# Minibinder substitutions against ribosomal protein L9

Target, 50S ribosomal protein L9 from Buchnera aphidicola (possibly a single domain): MQIILLEKISNLGNKGDIVKVLPGYANNFLIPSKKAVLATKKNITYFENKKLEIKKQIDQKIISSKNKVDQIKSIGMINIASKSSIDGKFFGSIGVRDIINTLQSLGIIVHKSEINLLSNTIRSVGKYEVVFSPYKNISTTFIVNAISKK

Starting binder, 66 residues: GDEEFMIRQARSFMELMEERFPNASAAQLERAAKKFFSGDSDPAQLRAFFREFRRLLREREAARRQ

Backbone model:
């Protein structure tokens, strides 16, 4: 009796594999436990189409992430101004929200989770390296130039 | 071969039975297995399956006594 595994099962196979098992194992344990479904033509087609849909979604996410990385690389550096003392210490601070807002004004929409600012805030004038990470193994760095506002 | 296939299934079944019924005795697990496979019609395959399953039950019992 052939079944499609819905999860990895040791000694049988991986999620999505079609495996042959004793009917009692399938009918009285694996299928009722929702660990497998019968390998009918309908079920095989359904799970192949689902795999294809997921792959397309992942590919689209990778493409969009690489495009955003290229946009940020082409900018290289953004300027963010805040009021500061004579010695370059800001009265407030510059945070991830300020970075997002500045990137948005440049036409690049990013999420808070994609920005890594080591200190969470910038409190002095200077250049700070920031990591943009929109997807697993897709990242770049860019410079936040914190400058004094008059 | 067929025997190797039955051995792999018996090991798979034993692992899942222990996961679902962690406190069950060897006798309880064997009774449940006989009930699960009572509708199966291939006696050679069932013999190979239960040979390995019973062997695994004995190994489990010996390990718990040590």
């Amino acid at each position: 009796m052939q079944i499609i595994l819905l999860e990895k099962i040791s000694n049988l196979g991986n999620k999505g594999d079609i495996v042959k098992v004793l009917p009692g194992y399938a009918n009285n344990f694996l299928i009722p436990s929702k660990k497998a479904v019968l390998a009918t033509k309908k079920n095989i087609t359904y799970f192949e189409n689902k795999k294809l849909e997921i792959k397309k979604q992942i590919d689209q996410k990778i493409i969009s992430s690489k495009n955003k990385v290229d946009q940020i690389k082409s900018i290289g550096m953004i300027n963010i101004a805040s009021k500061s003392s004579i010695d370059g210490k800001f009265f407030g601070s510059i945070g991830v929200r300020d970075i997002i807002n500045t990137l948005q004004s440049l036409g690049i929409i990013v999420h808070k989770s994609e920005i890594n600012l080591l200190s969470n805030t910038i409190r002095s004038v200077g250049k700070y390296e920031v990591v943009f990470s929109p997807y697993k193994n897709i990242s770049t760095t860019f410079i936040v130039n914190a400058i004094s506002k008059k | 071969g067929d025997e190797e296939f039955m051995i792999r299934q018996a090991r798979s079944f034993m692992e899942l039975m222990e996961e679902r019924f962690p406190n069950a005795s060897a006798a309880q697990l064997e009774r449940a297995a006989k009930k699960f496979f009572s509708g199966d019609s291939d006696p050679a395959q069932l013999r190979a399956f239960f040979r390995e399953f019973r062997r695994l039950l004995r190994e489990r019992e010996a390990a718990r006594r040590q």

The site on the target comprised a helical stretch containing P23, G24, Y25, N28 and F29, the strand residues K20 and V21, and loop residues including I9, S10, N11, L22 and K35. The binder laid its first helix across this surface, with further contacts from its second and third helices and the loop between them.

All structures and binding changes came from a computational model, and none was measured. Each variant was built on, and compared with, the best design so far, called the incumbent.

## Q45M

Q45M was predicted to be roughly affinity-neutral. In the binder's third helix, glutamine and methionine both rested against target L22, so the more hydrophobic side chain found no new partner. Q45 stayed.

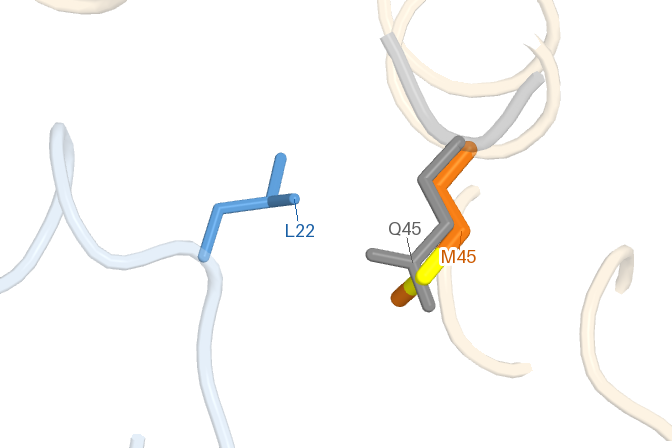
Q45M beside target L22, with the old side chain in gray, the new one in orange and target residues in blue. In every panel, a dashed line is a polar contact in that particular model; some don't hold up in repeat predictions, and the text doesn't count them.

## S12W

With S12W, predicted recognition of the target deteriorated sharply. Binder S12, in the first helix, had sat against target Y25 and hydrogen-bonded to it. The tryptophan variant could not be placed reliably on the target, perhaps because a space suited to serine could not take an indole ring. It was dropped.

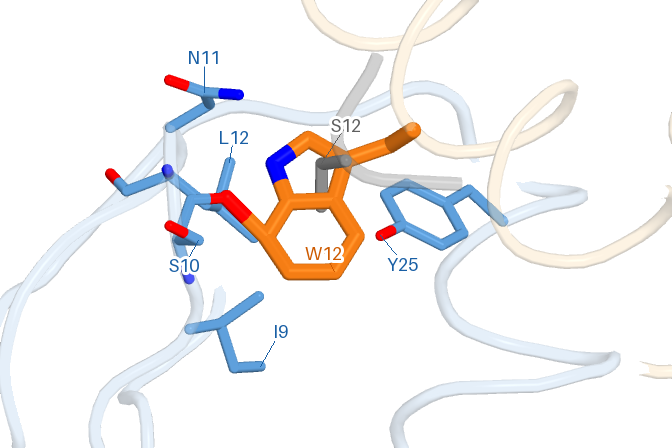
S12W with target I9, S10, N11, L12 and Y25.

## Q9W

The modelled interaction of Q9W lost a great deal of strength against the incumbent. Binder Q9, a helical turn before S12, had touched target V21 and hydrogen-bonded to the backbone of target L22. No dependable complex emerged with tryptophan, whose rigid ring probably could not reproduce that fit. Q9 was kept.

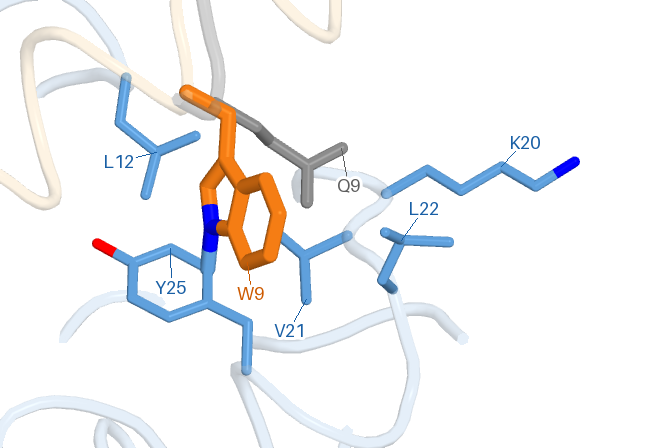
Q9W with target L12, K20, V21, L22 and Y25.

## S12Y

S12Y was predicted to be a far weaker binder and was discarded. Tyrosine retained a hydroxyl but carried it much farther from the helix than serine did, and the binding mode again became uncertain. Together with S12W, this suggested too little room beside target Y25 for an aromatic ring.

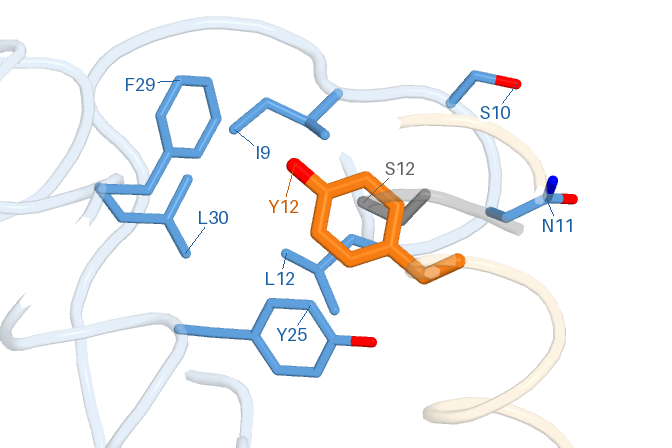
S12Y with target I9, S10, N11, L12, Y25, F29 and L30.

## Q9M

Q9M came out as likely looser than the incumbent in the model. Methionine lay against target V21, L22 and Y25 but could not make glutamine's hydrogen bond to the L22 backbone. Elsewhere, binder F5 reached target V21 and L22, while binder Q45 left L22. The added packing apparently did not replace what glutamine offered, and Q9 remained.

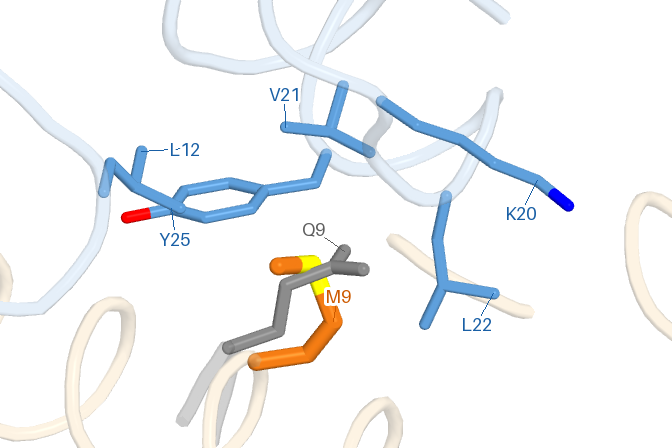
Q9M with target L12, K20, V21, L22 and Y25.

## F13Q

F13Q was predicted to be strongly affinity-reducing. Binder F13, in the first helix, had packed against target Y25 and made a backbone hydrogen bond to it. The glutamine variant had no well-defined placement and was dropped. A polar amide was presumably a poor substitute for a hydrophobic surface against the tyrosine ring.

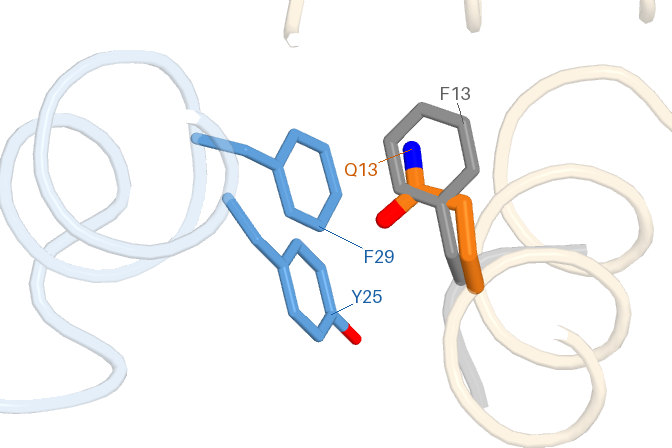
F13Q with target Y25 and F29.

## E15D

With E15D, predicted recognition improved, and this variant became the incumbent. Glutamate in the first helix had hydrogen-bonded to target S10 and N11, whereas the shorter aspartate only grazed them. Binder L16 gained contact with target I9, while binder R8 and S12 lost packing against target N11 and Y25, respectively. The helix may have settled differently against the loop, but the contacts did not clearly explain the gain.

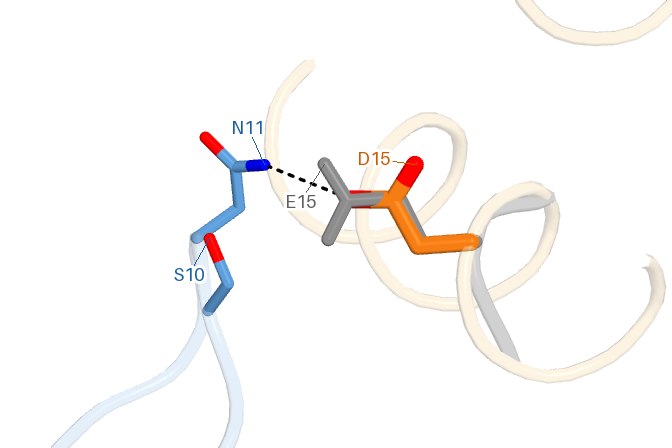
E15D with target S10 and N11.

## R8L, F13L, F36L and F37Y

Combining R8L, F13L, F36L and F37Y cost the modelled interaction much of its strength. In the first helix, binder R8 had only brushed target N11, while F13 covered target Y25 and F29. In the second, binder F36 had met target N28 and F29, and F37 had met target L22, G24 and Y25.

The variant gave no trustworthy complex and was discarded. Reshaping so much of the hydrophobic face may have spoiled the fit, but no single substitution could be blamed.

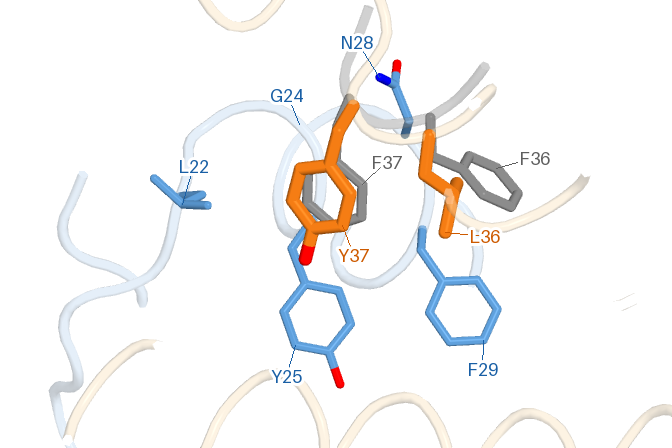
F36L and F37Y with target L22, G24, Y25, N28 and F29.

## L16I

L16I was predicted to bind about as well as the incumbent. Isoleucine kept this first-helix position's contacts with target F29 and K35 but lost target I9. Other contacts shifted both ways, with binder Q9 gaining packing on target L22 and Y25 but losing a hydrogen bond to the target K20 backbone. A similar aliphatic side chain seemed acceptable, and L16 stayed.

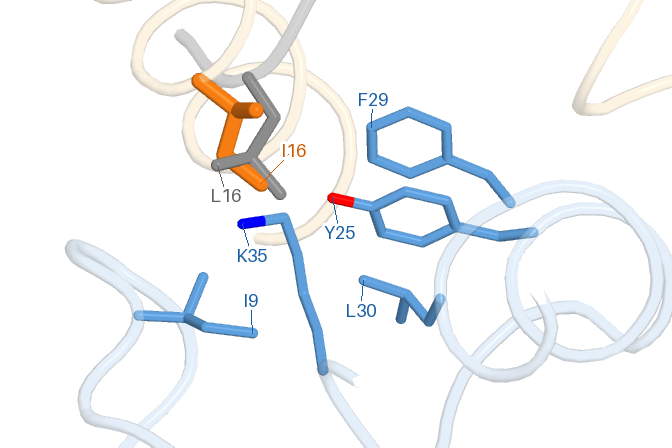
L16I with target I9, Y25, F29, L30 and K35.

## Q9N

Q9N was modelled as likely looser than the incumbent and was not kept. Like glutamine in the incumbent, asparagine hydrogen-bonded to the backbone of target K20 and L22 and touched target V21. However, binder F13, L16 and Q45 lost contact with target F29, K35 and L22, respectively, although S12 and D15 gained contacts. Making the same bonds with a shorter side chain may have shifted the binder, suggesting that reach mattered as well as the amide.

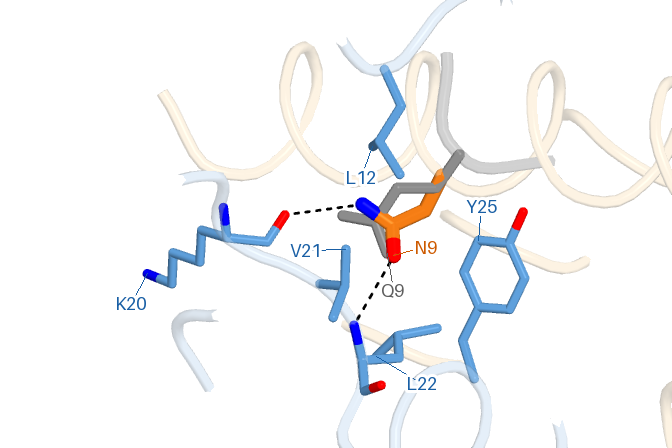
Q9N with target L12, K20, V21, L22 and Y25.

## L16H

L16H was predicted to be affinity-reducing. Histidine still touched target F29 and added a hydrogen bond to target Y25, but gave up target I9 and K35. Binder F13 also lost its backbone hydrogen bond to Y25. Given the result with isoleucine, this patch seemed to prefer an aliphatic group to a polar ring. L16 was retained.

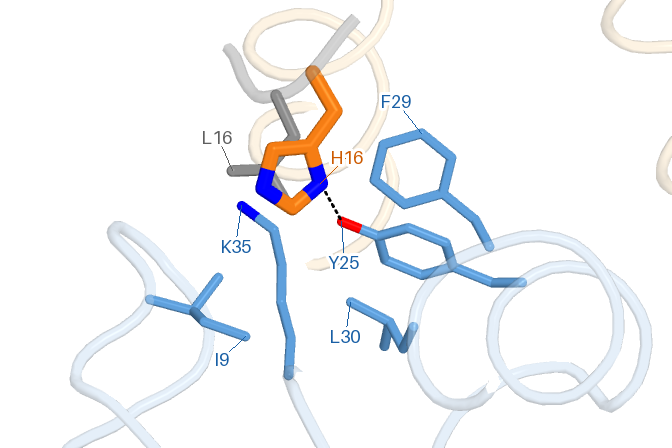
L16H with target I9, Y25, F29, L30 and K35.

## M17P

With M17P, predicted recognition deteriorated severely. Binder M17 had rested on target F29, and the proline variant had no reliable binding mode. Proline lacks the backbone NH needed for helical hydrogen bonding, so it probably distorted the first helix, which carried much of the interface. It was dropped.

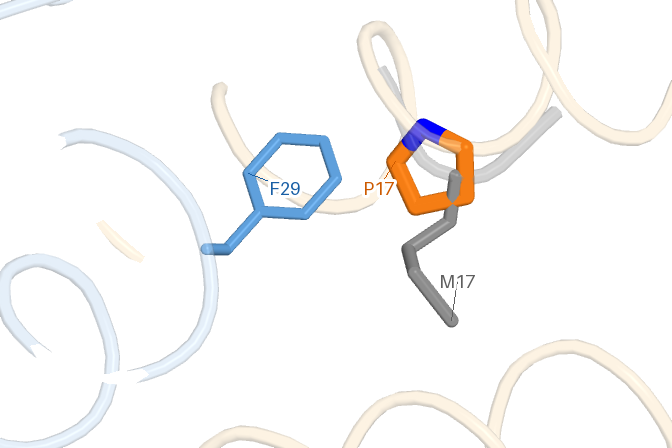
M17P with target F29.

## F13M, F21Y, F36I and F37L

Together, F13M, F21Y, F36I and F37L strengthened the modelled interaction, and all four were carried forward. Binder M13 kept the packing and backbone hydrogen bond with target Y25 but left target F29. Binder I36 kept F29 and the backbone hydrogen bond to target N28, though it no longer packed against N28. Binder L37 covered target L22, G24 and Y25 as phenylalanine had. Loop position 21 made no lasting target contact with either side chain.

Nearby, binder F5 and S12 gained target V21 and L12, respectively, while M17 slipped off target F29. Non-aromatic hydrophobic groups may have fitted better around the target's rings, but the gain belonged to the set as a whole.

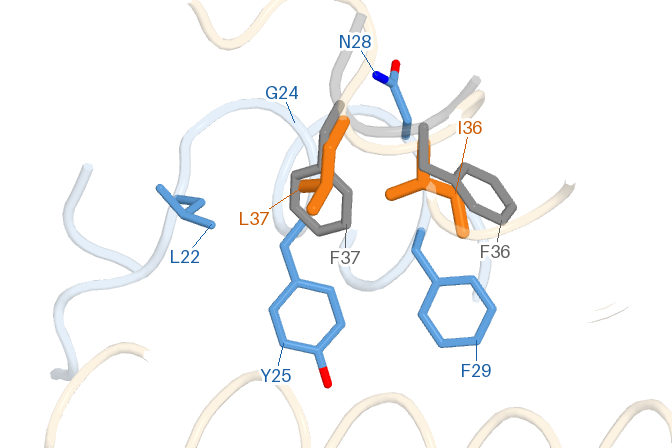
F36I and F37L with target L22, G24, Y25, N28 and F29.

## F5N

F5N was predicted to be a stronger binder and became the incumbent. Near the start of the first helix, phenylalanine had leaned on target K20 and V21, whereas asparagine hydrogen-bonded to the K20 backbone. Binder Q9 regained its own bond to that backbone, and binder Q45 and F49 gained contact with target L22. Binder S12 lost target L12, and R20 lost a hydrogen bond to target S33. The strand's exposed backbone appeared to suit a small amide better than a bulky ring.

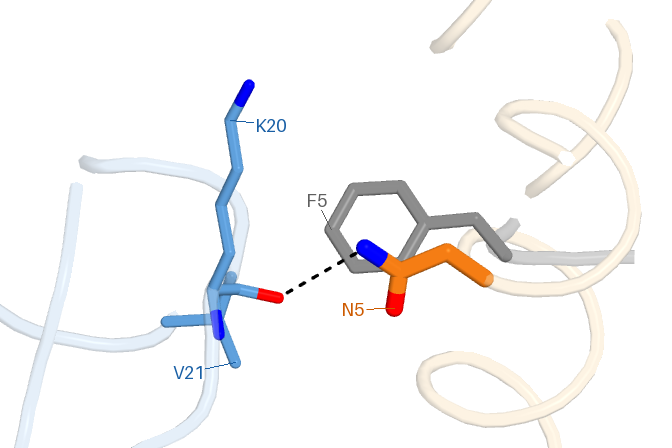
F5N with target K20 and V21.

## A32M

A32M came out as likely on par with the incumbent in the model. Neither side chain at this second-helix position made sustained contact with the target, so the added bulk apparently had nothing to engage. A32 stayed.

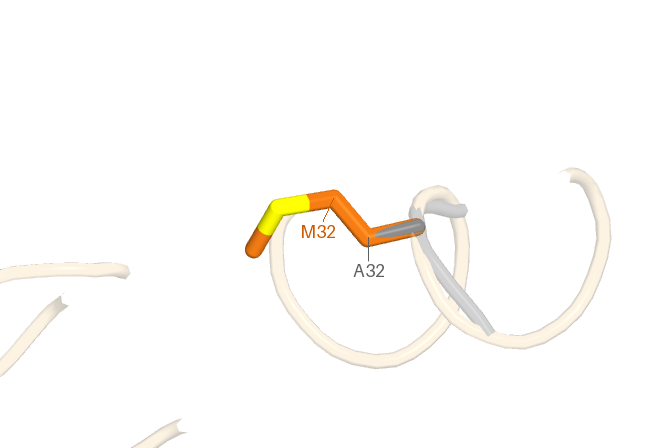
A32M, with no target residue near enough to be drawn.

## M17L

M17L was predicted to be essentially affinity-neutral. Binder M17 by then only skimmed target F29, and leucine restored the packing without a clear benefit. This supported the idea that proline's effect had come from the backbone more than from a lost contact. M17 was retained.

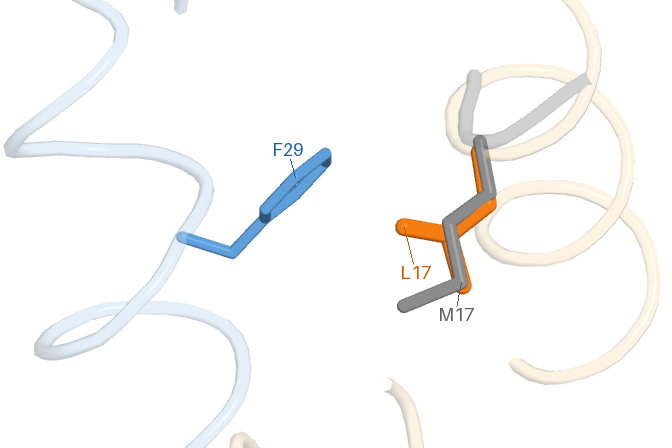
M17L with target F29.

## N5D, M6W, M13L and D40Q

With N5D, M6W, M13L and D40Q, predicted recognition deteriorated. Binder D5 lost the hydrogen bond to the target K20 backbone, W6 touched target L22 as methionine had, and L13 added target F29 while keeping Y25. In the binder's loop, Q40 traded a hydrogen bond to the target G24 backbone for one to target N28, and lay against target P23 and G24.

Losing the bonds to the target backbone may have outweighed the new packing, particularly as aspartate lacks asparagine's side-chain donor. The effects could not be separated, and none of the substitutions was kept.

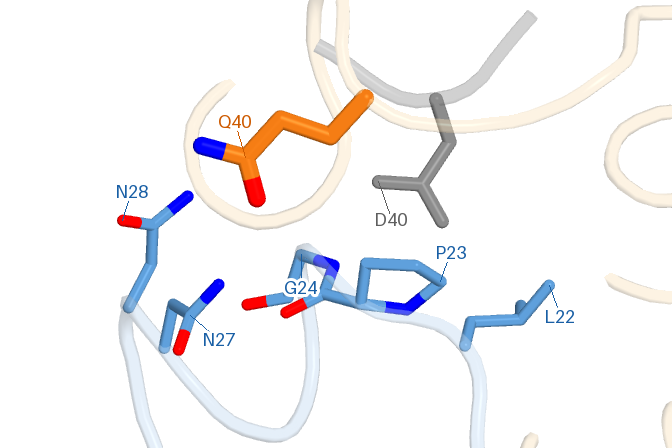
D40Q with target L22, P23, G24, N27 and N28.

## M6A

The modelled interaction of M6A kept about the strength of the incumbent. Alanine in the first helix no longer reached target L22, binder F49 also left L22, and binder Q9 lost its bond to the target K20 backbone. These contacts seemed individually dispensable, but removing them brought no gain, so M6 stayed.

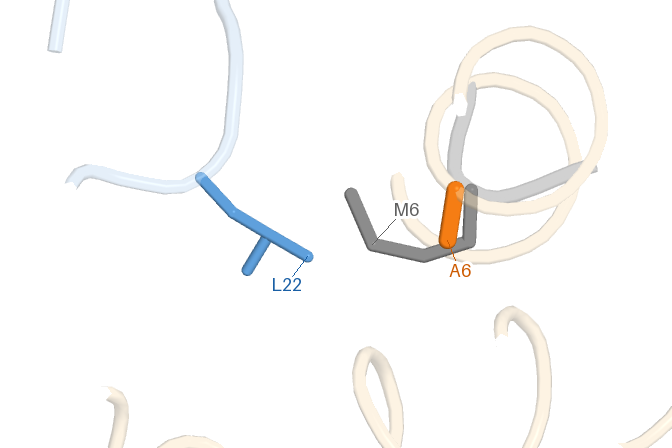
M6A with target L22.

## K35R

K35R was predicted to be an about equally effective binder. The binder's K35, in the second helix, had no stable target contact, and arginine kept the charge while only brushing target N28. The incumbent was unchanged.

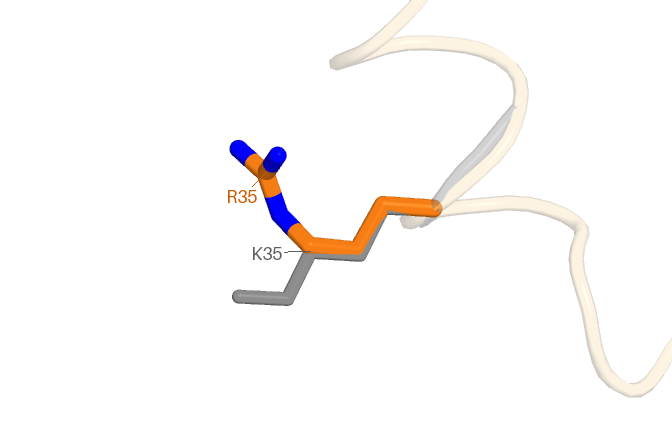
K35R, with no target residue near enough to be drawn.

## Final design

The best design carried F5N, F13M, E15D, F21Y, F36I and F37L. It was predicted to bind far better than the starting binder, with a confidently modelled interface.

Final sequence: GDEENMIRQARSMMDLMEERYPNASAAQLERAAKKILSGDSDPAQLRAFFREFRRLLREREAARRQ

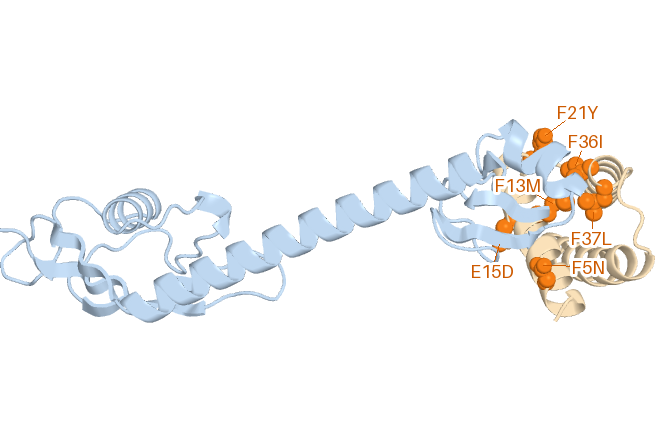
The final complex, with the target in pale blue, the binder in pale orange and side chains that differ from the start as orange spheres.

## What the predictions favored

The predictions favored hydrophobic cover around target L22, Y25 and F29, supplied mainly by binder M13, L16, I36 and L37. Methionine, isoleucine and leucine at positions 13, 36 and 37 were supported only as a set that also included Y21. Position 16 accepted leucine or isoleucine.

Beside this patch, the model preferred polar side chains of the right length. Binder N5 and Q9 bonded to the backbone of the target's K20 to L22 segment, and glutamine outperformed every replacement tried at position 9. The small binder S12 bonded to target Y25, and D15, preferred over glutamate, bonded to target N11 in the final complex. Binder D40 bonded to the target G24 backbone but was never tested alone. Positions 6, 17, 32, 35 and 45 each tolerated a substitution with little predicted effect.

The predictions argued against large aromatics at binder positions 9 and 12, polar replacements at 13 and 16, and proline within the first helix. Extra contacts alone were a poor guide to predicted binding.